The target is the copper chaperone PCu(A)C.

Target sequence: MIKLMKTTAIALIAFMLSPLSLAHEYEAGKIHIDHPWSREAPPNAPVIGGFFQLSNLGDADDALIAASTPIADRVEIHTHTKEDGMMKMIKIDEVVVEPQQKVEFKPGGFHLMIFNPTQTLKEGDRFPVTLTFKKAGKVEVEMAVEKKDHMEKHTHHH

Starting minibinder sequence: QSLRERYYNQFLFAHLFAQQLVGDDEDDKKEFGEIIQEGKANIKNAEKLKEILEKLKKFVEKLKAAQ

In silico complex, binder last:
């Protein structure tokens, strides 16, 4: 009985955005945003991370300068550094994206810090984030909540 | 700048890192949530934050060892 896979793969592709079609790109002028995602988080998490790839297909610099979401108090743009052998997060004011450059927001790199989210985040959930670019302006993206990928689907009896 | 603020910044970083490691084990998810709730409840107490941060670091090491 393969109802879940058949139903998901066949029925939904024809009539709506496929949940498996994660190549959903967003555009703000010449800026392309690819694969916006976040990780599952426990209830009442103090922060969650936001990740995506930025591409500047234009001929001039642009920069990500702000982000916001209705599900949280505030969003900050962060990177991290090592100070005295300890990892430390640093808030930054902008991420410049040069012409033809790709900049990745990823765990361990640039990322959004989303403070005090008002909802529990589970795999398959989506939430809106508005990204503000210095030149391109505002664009709303949908963050897809993902879980850590494990091989536990084949878990046998202990 | 303050000890409280330093510990809470490190706690937030460790929390984000643990989010990348925690899987579907319900006991791990419960433990993770309890540590996070404890950290939030003690945001104004540097000594308790230090203790909770160490607990979170040990939890992260447990997750890393479990692969």
């Amino acid at each position: 009985m393969i109802k879940l896979m058949k139903t998901t793969a066949i029925a939904l592709i024809a009539f709506m955005l496929s949940p498996l079609s994660l190549a959903h790109e967003y555009e703000a002028g010449k800026i392309h945003i690819d694969h916006p995602w976040s990780r599952e988080a426990p209830p009442n998490a103090p922060v969650i991370g936001g990740f995506f790839q930025l591409s500047n297909l234009g001929d001039a610099d642009d920069a990500l300068i702000a982000a916001s979401t209705p599900i949280a108090d505030r969003v900050e743009i962060h990177t991290h550094t090592k100070e005295d052998g300890m990892m430390k997060m640093i808030k930054i004011d902008e991420v410049v994206v040069e012409p033809q450059q790709k900049v990745e927001f990823k765990p361990g790199g640039f990322h959004l810090m989303i403070f005090n989210p008002t909802q529990t985040l589970k795999e398959g959930d989506r939430f809106p984030v508005t990204l503000t670019f210095k030149k391109a302006g505002k664009v709303e993206v949908e963050m897809a909540v993902e879980k850590k990928d494990h091989m536990e689907k084949h878990t046998h009896h202990h | 700048q303050s000890l409280r603020e330093r510990y809470y910044n490190q706690f937030l970083f460790a929390h984000l890192f643990a989010q990348q490691l925690v899987g579907d084990d319900e006991d791990d998810k419960k433990e993770f949530g309890e540590i996070i709730q404890e950290g939030k409840a003690n945001i104004k107490n540097a000594e308790k934050l230090k203790e909770i941060l160490e607990k979170l670091k040990k939890f992260v090491e447990k997750l890393k060892a479990a692969q």

All structures and binding outcomes described here are computed predictions, and none has been measured.

The first variant is N9S+I36L. In the starting design, binder Asn9, on the first helix, grazes target Lys88 and Met89, while Ile36, on the second helix, rests against target Pro46. The pair is predicted to be damaging, so the starting design remains the incumbent, the best design so far. No reliable bound structure emerges, and the loss cannot be assigned to either change.

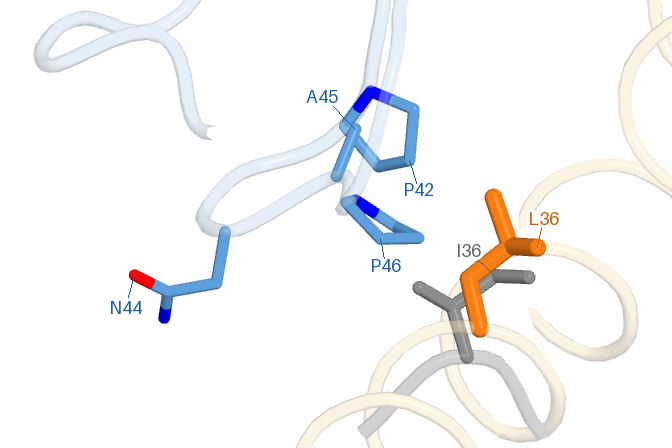
I36L beside target Pro42, Asn44, Ala45 and Pro46, with the old side chain gray, the new one orange and target residues blue. Throughout, dashed lines are the polar contacts of just the one model drawn; a bond that most other predictions lack is treated as absent in the text.

L12Q alters a first-helix leucine that lies against target Pro46 and Val47. This variant is expected to be a much weaker binder and cannot be placed on the target with confidence. A polar amide is probably a poor substitute for leucine against two nonpolar side chains, which offer it no hydrogen bonds in exchange for those it loses to water.

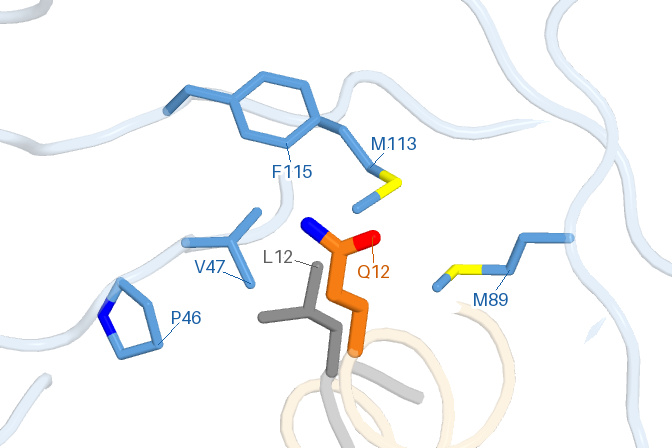
L12Q with target Pro46, Val47, Met89, Met113 and Phe115.

In L16F+F32K, the residues replaced are Leu16, which contacts target Val47, Ile48 and Met113 from the first helix, and Phe32, which meets target Pro42 from the second. The prediction is that the combination is severely damaging, and it yields no dependable complex. Crowding by the larger ring or the arrival of a charge at a nonpolar contact could each be responsible.

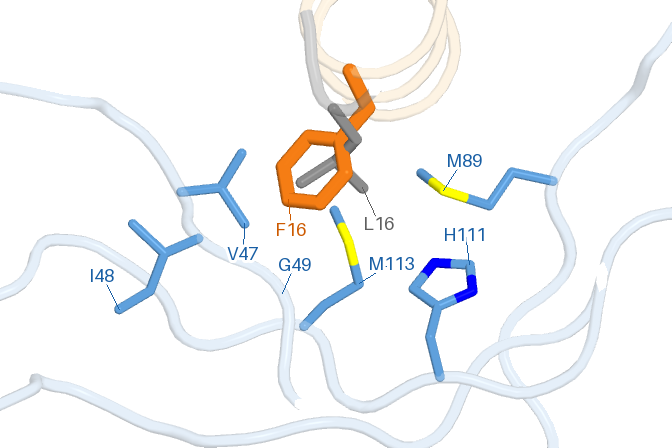
L16F among target Val47, Ile48, Gly49, Met89, His111 and Met113.

F13M+K40N also changes both helices. Binder Phe13 sits against target His80, Met87 and Met89, while binder Lys40 touches target Pro46 and hydrogen-bonds to the backbone of target Asn44. Together the changes are predicted to be advantageous, and the variant becomes the incumbent. Met13 lies along target Met87, Lys88 and Met89, and Asn40 keeps the backbone bond without the proline contact. A flexible methionine may fit this methionine-rich strand better than a rigid ring, although neither change can be credited separately.

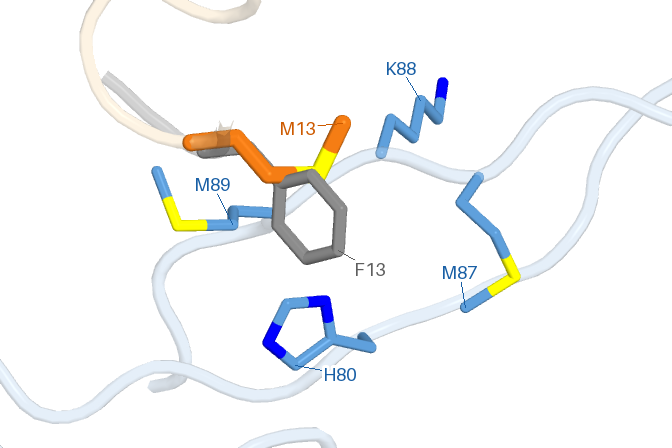
F13M against target His80, Met87, Lys88 and Met89.

L21W+N40T replaces Leu21, whose backbone hydrogen-bonds to target Lys148 at the end of the first helix, and the new Asn40, bonded to the backbone of target Asn44. A far weaker binder is expected. Thr40 keeps its bond, but Trp21 only brushes Lys148. Elsewhere, binder His15 and Gln19 lose their bonds to the backbone of target Val47, and binder Gln20 loses its bond to target Arg39. Gln19 instead reaches the backbone of target Glu40, and binder Phe11 meets target Pro46. Such scattered differences suggest that the first helix has settled into a less favorable position.

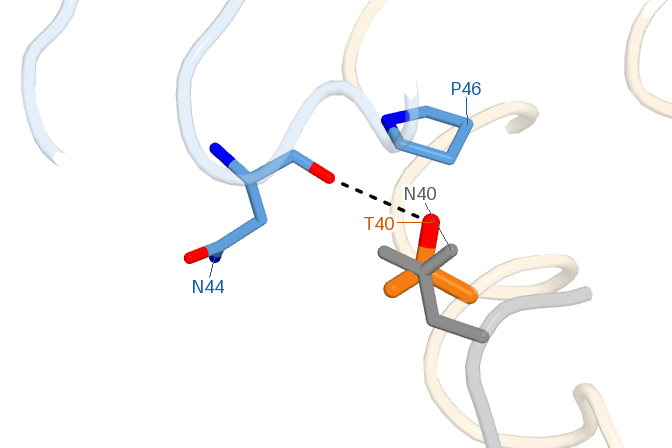
N40T near target Asn44 and Pro46.

The next variant is Q19I+V22A. Gln19, on the first helix, hydrogen-bonds to the backbone of target Val47, and Val22, in the following loop, lightly touches target Lys148. The changes are predicted to be damaging. Ile19 contacts target Arg39 and Pro42, while Ala22 stays marginal. Isoleucine, branched close to its backbone, may fit too poorly to repay the lost hydrogen bond, but this variant does not separate the two changes.

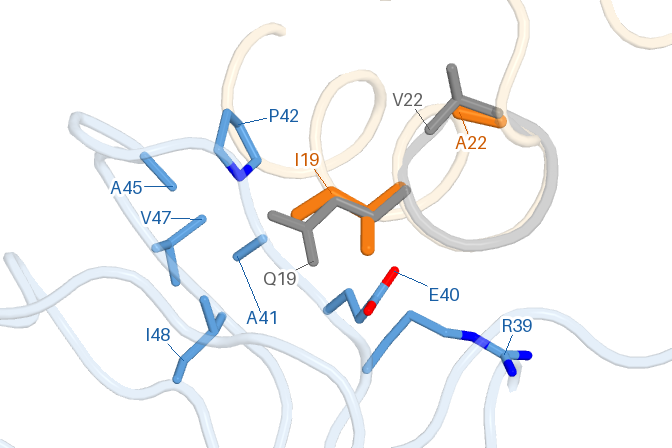
Q19I+V22A with target Arg39, Glu40, Ala41, Pro42, Ala45, Val47 and Ile48.

Q10P replaces a first-helix glutamine that hydrogen-bonds to the backbone of target Met87. It is predicted to be highly damaging, with no trustworthy binding arrangement. Proline cannot make that side-chain bond and also lacks the backbone hydrogen a helix needs, so it may distort the binder's main contact helix.

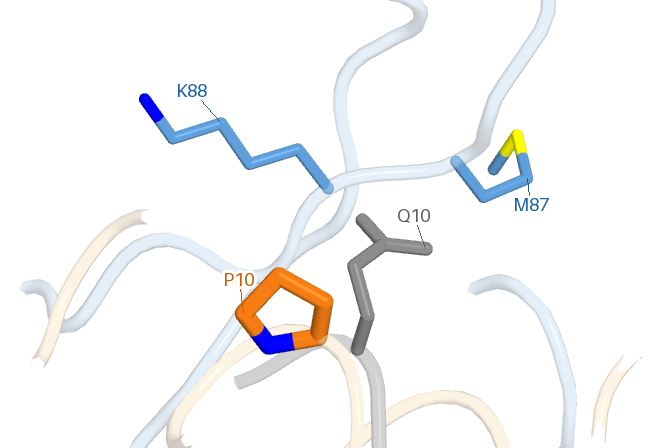
Q10P beside target Met87 and Lys88.

Q19R returns to the binder glutamine bonded to the backbone of target Val47. The result is expected to be a much weaker binder than the incumbent. Its contacts cannot be reliably modelled, but a long, positively charged side chain plausibly sits badly so near target Arg39.

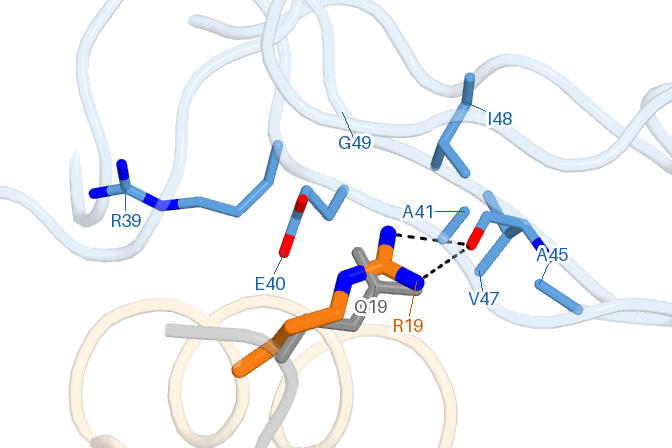
Q19R with nearby target residues, including Arg39, Glu40, Ala41 and Val47.

Binder Gln20, replaced in Q20W, hydrogen-bonds to target Arg39 and leans on target Pro107. The change is predicted to be damaging. Trp20 bonds to Arg39 through its backbone and spreads across target Phe51, Met89, Pro107 and His111, while binder Gln19 gains contact with target Ala41. These broader contacts do not explain the loss, though the glutamine amide may be a better partner for the arginine.

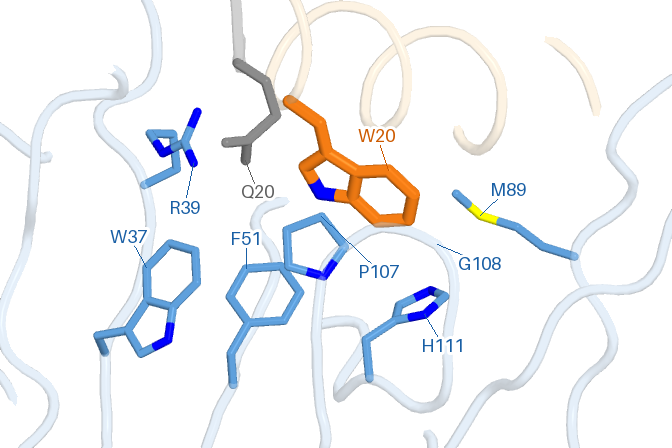
Q20W among target Trp37, Arg39, Phe51, Met89, Pro107, Gly108 and His111.

N9V+G23D changes Asn9, which in the incumbent hydrogen-bonds to the backbone of target Met89, and loop residue Gly23, which skims target Lys148. This variant is expected to be a weaker binder. Val9 retains only a faint contact with Met89, and Asp23 just reaches target Lys148 and His150. Binder Asp24 is no longer close to the like charge of target Glu40, but any relief may be outweighed by losing the asparagine's bond or the glycine's flexibility.

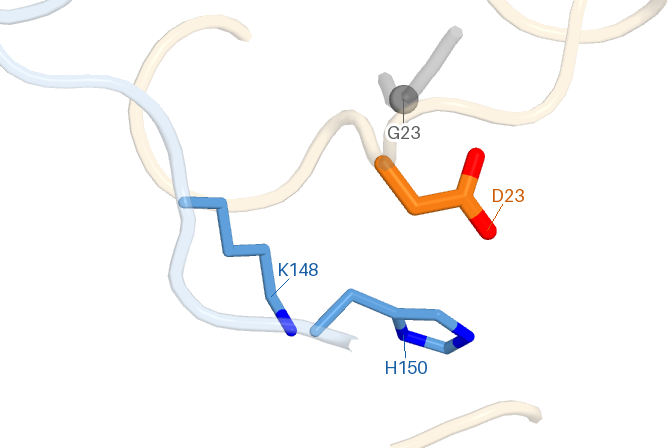
G23D near target Lys148 and His150.

L21I+N40R revisits binder Leu21, with its backbone bond to target Lys148, and Asn40, with its bond to the backbone of target Asn44. The predicted effect is damaging. Ile21 lies against Lys148 without the hydrogen bond, whereas Arg40 keeps its bond, touches target Pro46 and adds a bond to target Asn116. The cost may therefore arise at position 21, although ordering a long arginine could also contribute.

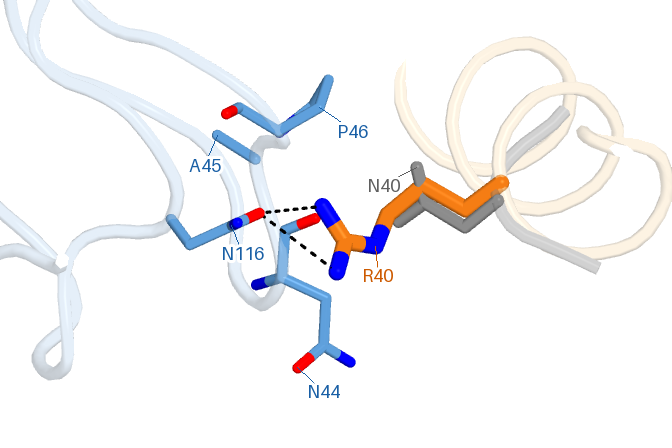
N40R with target Asn44, Ala45, Pro46 and Asn116.

Q19L puts leucine in place of the glutamine that bonds to the backbone of target Val47. This variant is expected to be a much stronger binder and becomes the incumbent. Leu19 gives up the hydrogen bond and nestles against target Arg39 and Ala41, probably covering the alanine and the nonpolar stem of the arginine. Since the isoleucine variant fares worse than the glutamine design, shape seems to matter alongside hydrophobicity: leucine branches farther from the backbone and suits a helix better.

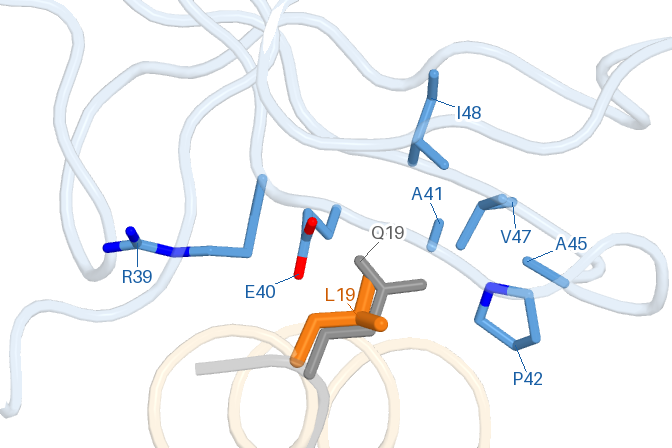
Q19L with target Arg39, Glu40, Ala41, Pro42, Ala45, Val47 and Ile48.

L12Y+Q67Y alters binder Leu12, now in contact with target Pro46, Val47 and Met113, and the C-terminal Gln67, which hydrogen-bonds to target Lys148. The pair is predicted to be very damaging, and no credible complex results. Tyrosine may be too bulky or polar for the leucine's site, which would agree with L12Q, but an effect of the terminal change cannot be excluded.

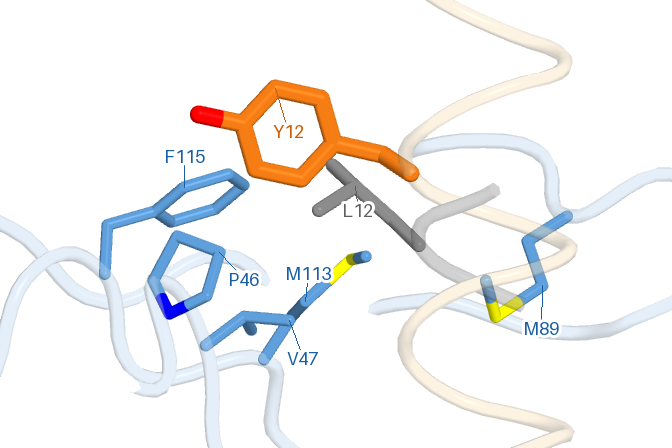
L12Y with target Pro46, Val47, Met89, Met113 and Phe115.

H15F replaces a first-helix histidine that covers target Ala45, Pro46 and Val47 and hydrogen-bonds to the Val47 backbone. The change is predicted to be advantageous and is carried forward into a new incumbent. Phe15 covers the same residues without the bond, and binder Ile36 gains contact with target Pro42. This nonpolar stretch of the target appears to reward a hydrophobic cover more than a polar partner for its backbone.

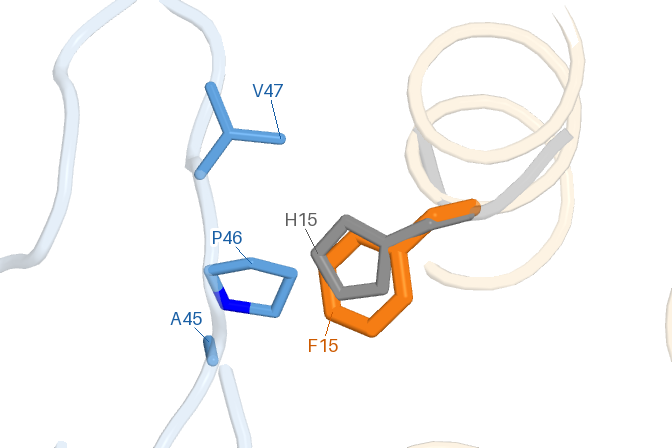
H15F against target Ala45, Pro46 and Val47.

F15L then exchanges that ring, seated on target Ala45, Pro46 and Val47, for a smaller aliphatic side chain. It is predicted to be tolerated, with about the same outcome, and the incumbent keeps Phe15. Leu15 contacts only Pro46, which suggests that nonpolar contact with the proline matters more than aromaticity.

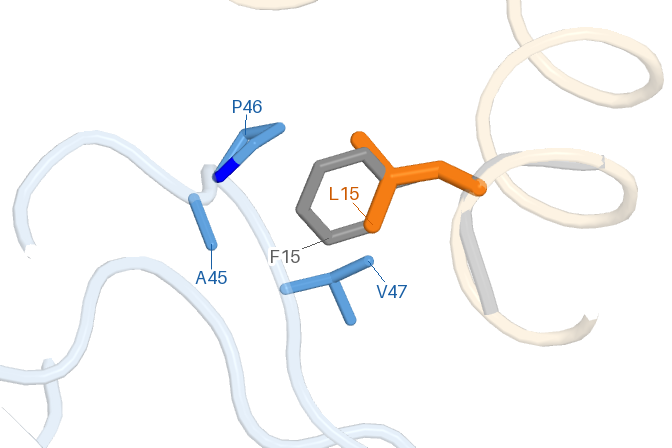
F15L against target Ala45, Pro46 and Val47.

V22A, now on its own, shortens the binder loop valine that grazes target Lys148. The variant is expected to be neither a stronger nor a weaker binder, and the incumbent stands. Ala22 makes the same slight contact. This points to isoleucine as the likely liability in Q19I+V22A, although the surrounding design has since changed.

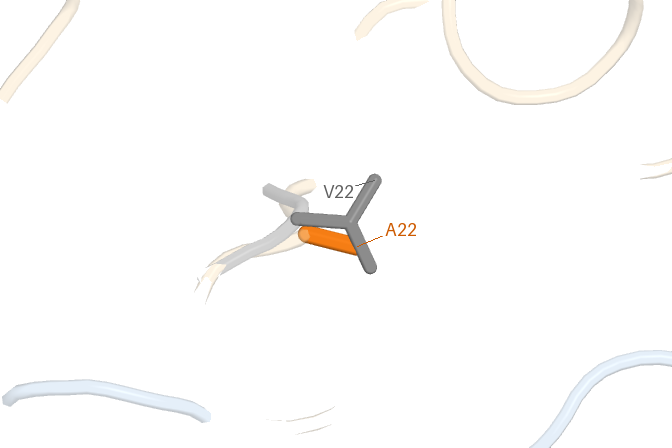
V22A, with no target residue close enough to be drawn.

L16Q changes the binder leucine that rests on target Val47, Ile48 and Met113. A much weaker binder is expected. Gln16 still touches Met113 and hydrogen-bonds to target His111, but it leaves Val47 and Ile48, and binder Gln10 loses its bond to the backbone of target Met87. The new polar contact apparently cannot replace hydrophobic packing on these strands.

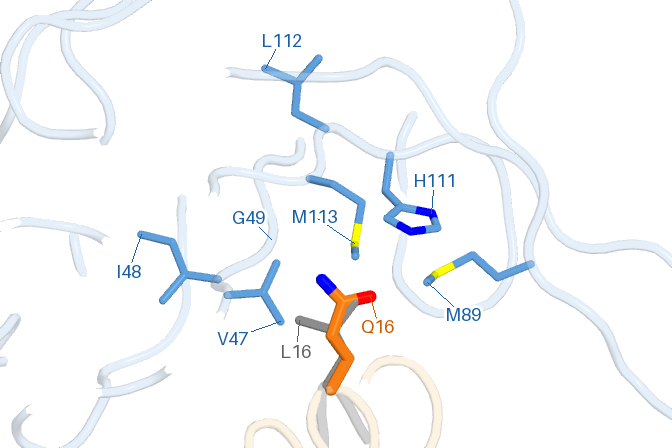
L16Q among target Val47, Ile48, Gly49, Met89, His111, Leu112 and Met113.

L12G+L16R replaces two binder leucines that share target Val47 and Met113, with Leu12 also touching target Pro46 and Leu16 target Ile48. The combination is predicted to be severely damaging, leaving the binding geometry uncertain. Glycine removes a side chain and tends to loosen a helix, while arginine brings charge to a nonpolar surface, and either might suffice.

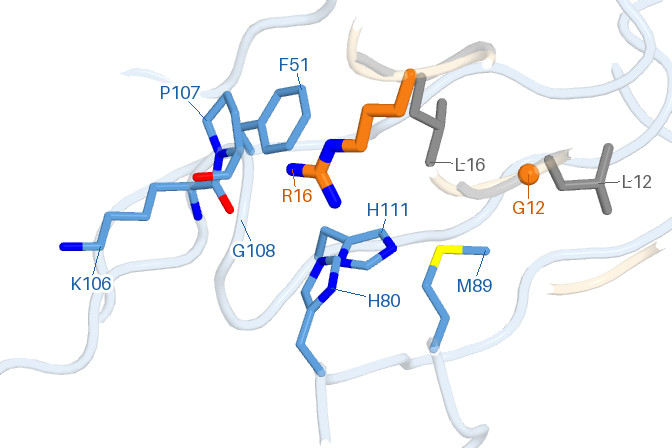
L12G+L16R, laid onto the earlier design's pose, with target Phe51, His80, Met89, Lys106, Pro107, Gly108 and His111.

The best design overall is F13M+H15F+Q19L+K40N. It is expected to be a much stronger binder than the starting design, and its interface is predicted with confidence.

Final sequence: QSLRERYYNQFLMAFLFALQLVGDDEDDKKEFGEIIQEGNANIKNAEKLKEILEKLKKFVEKLKAAQ

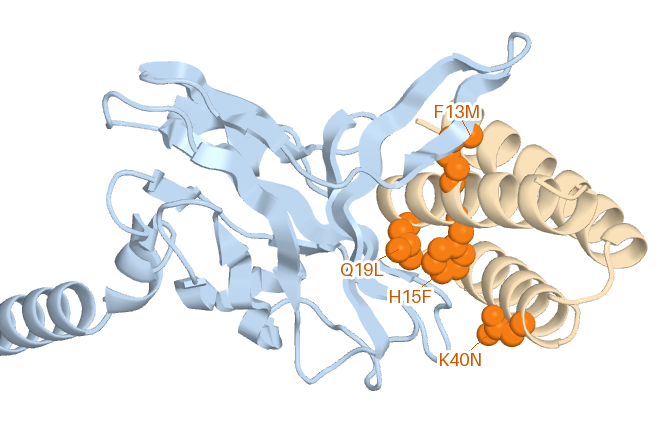
The whole final complex, with the target pale blue, the binder pale orange and the side chains changed by F13M+H15F+Q19L+K40N as orange spheres.

For this target, the predictions favor a helix that presents a hydrophobic face to the surface around target Pro46, Val47, Ile48 and Met113. Binder Leu12 and Leu16 form its center: glutamine at either position is predicted to be very damaging, as is every paired change that replaces one of them. Position 15 favors a nonpolar side chain over target Pro46, with phenylalanine and leucine about equal. Position 19 favors leucine against target Arg39 and Ala41, and disfavors arginine and probably isoleucine. At both positions, well-fitted nonpolar contact is preferred to a hydrogen bond with the target backbone. Binder Met13, on the target's Met87 to Met89 strand, and Asn40, beside target Asn44, are supported only as a pair.

Around that face, the predictions favor keeping the hydrogen bonds of binder Asn9, Gln10 and Gln20 and of the Leu21 backbone, though the evidence for positions 9 and 21 comes from paired changes and that for position 10 only from proline. Loop position 22 accepts valine or alanine. They argue against polar or charged side chains in the hydrophobic center, proline within the contact helix, and tryptophan at position 20, where touching more of the target still gives a weaker predicted binder.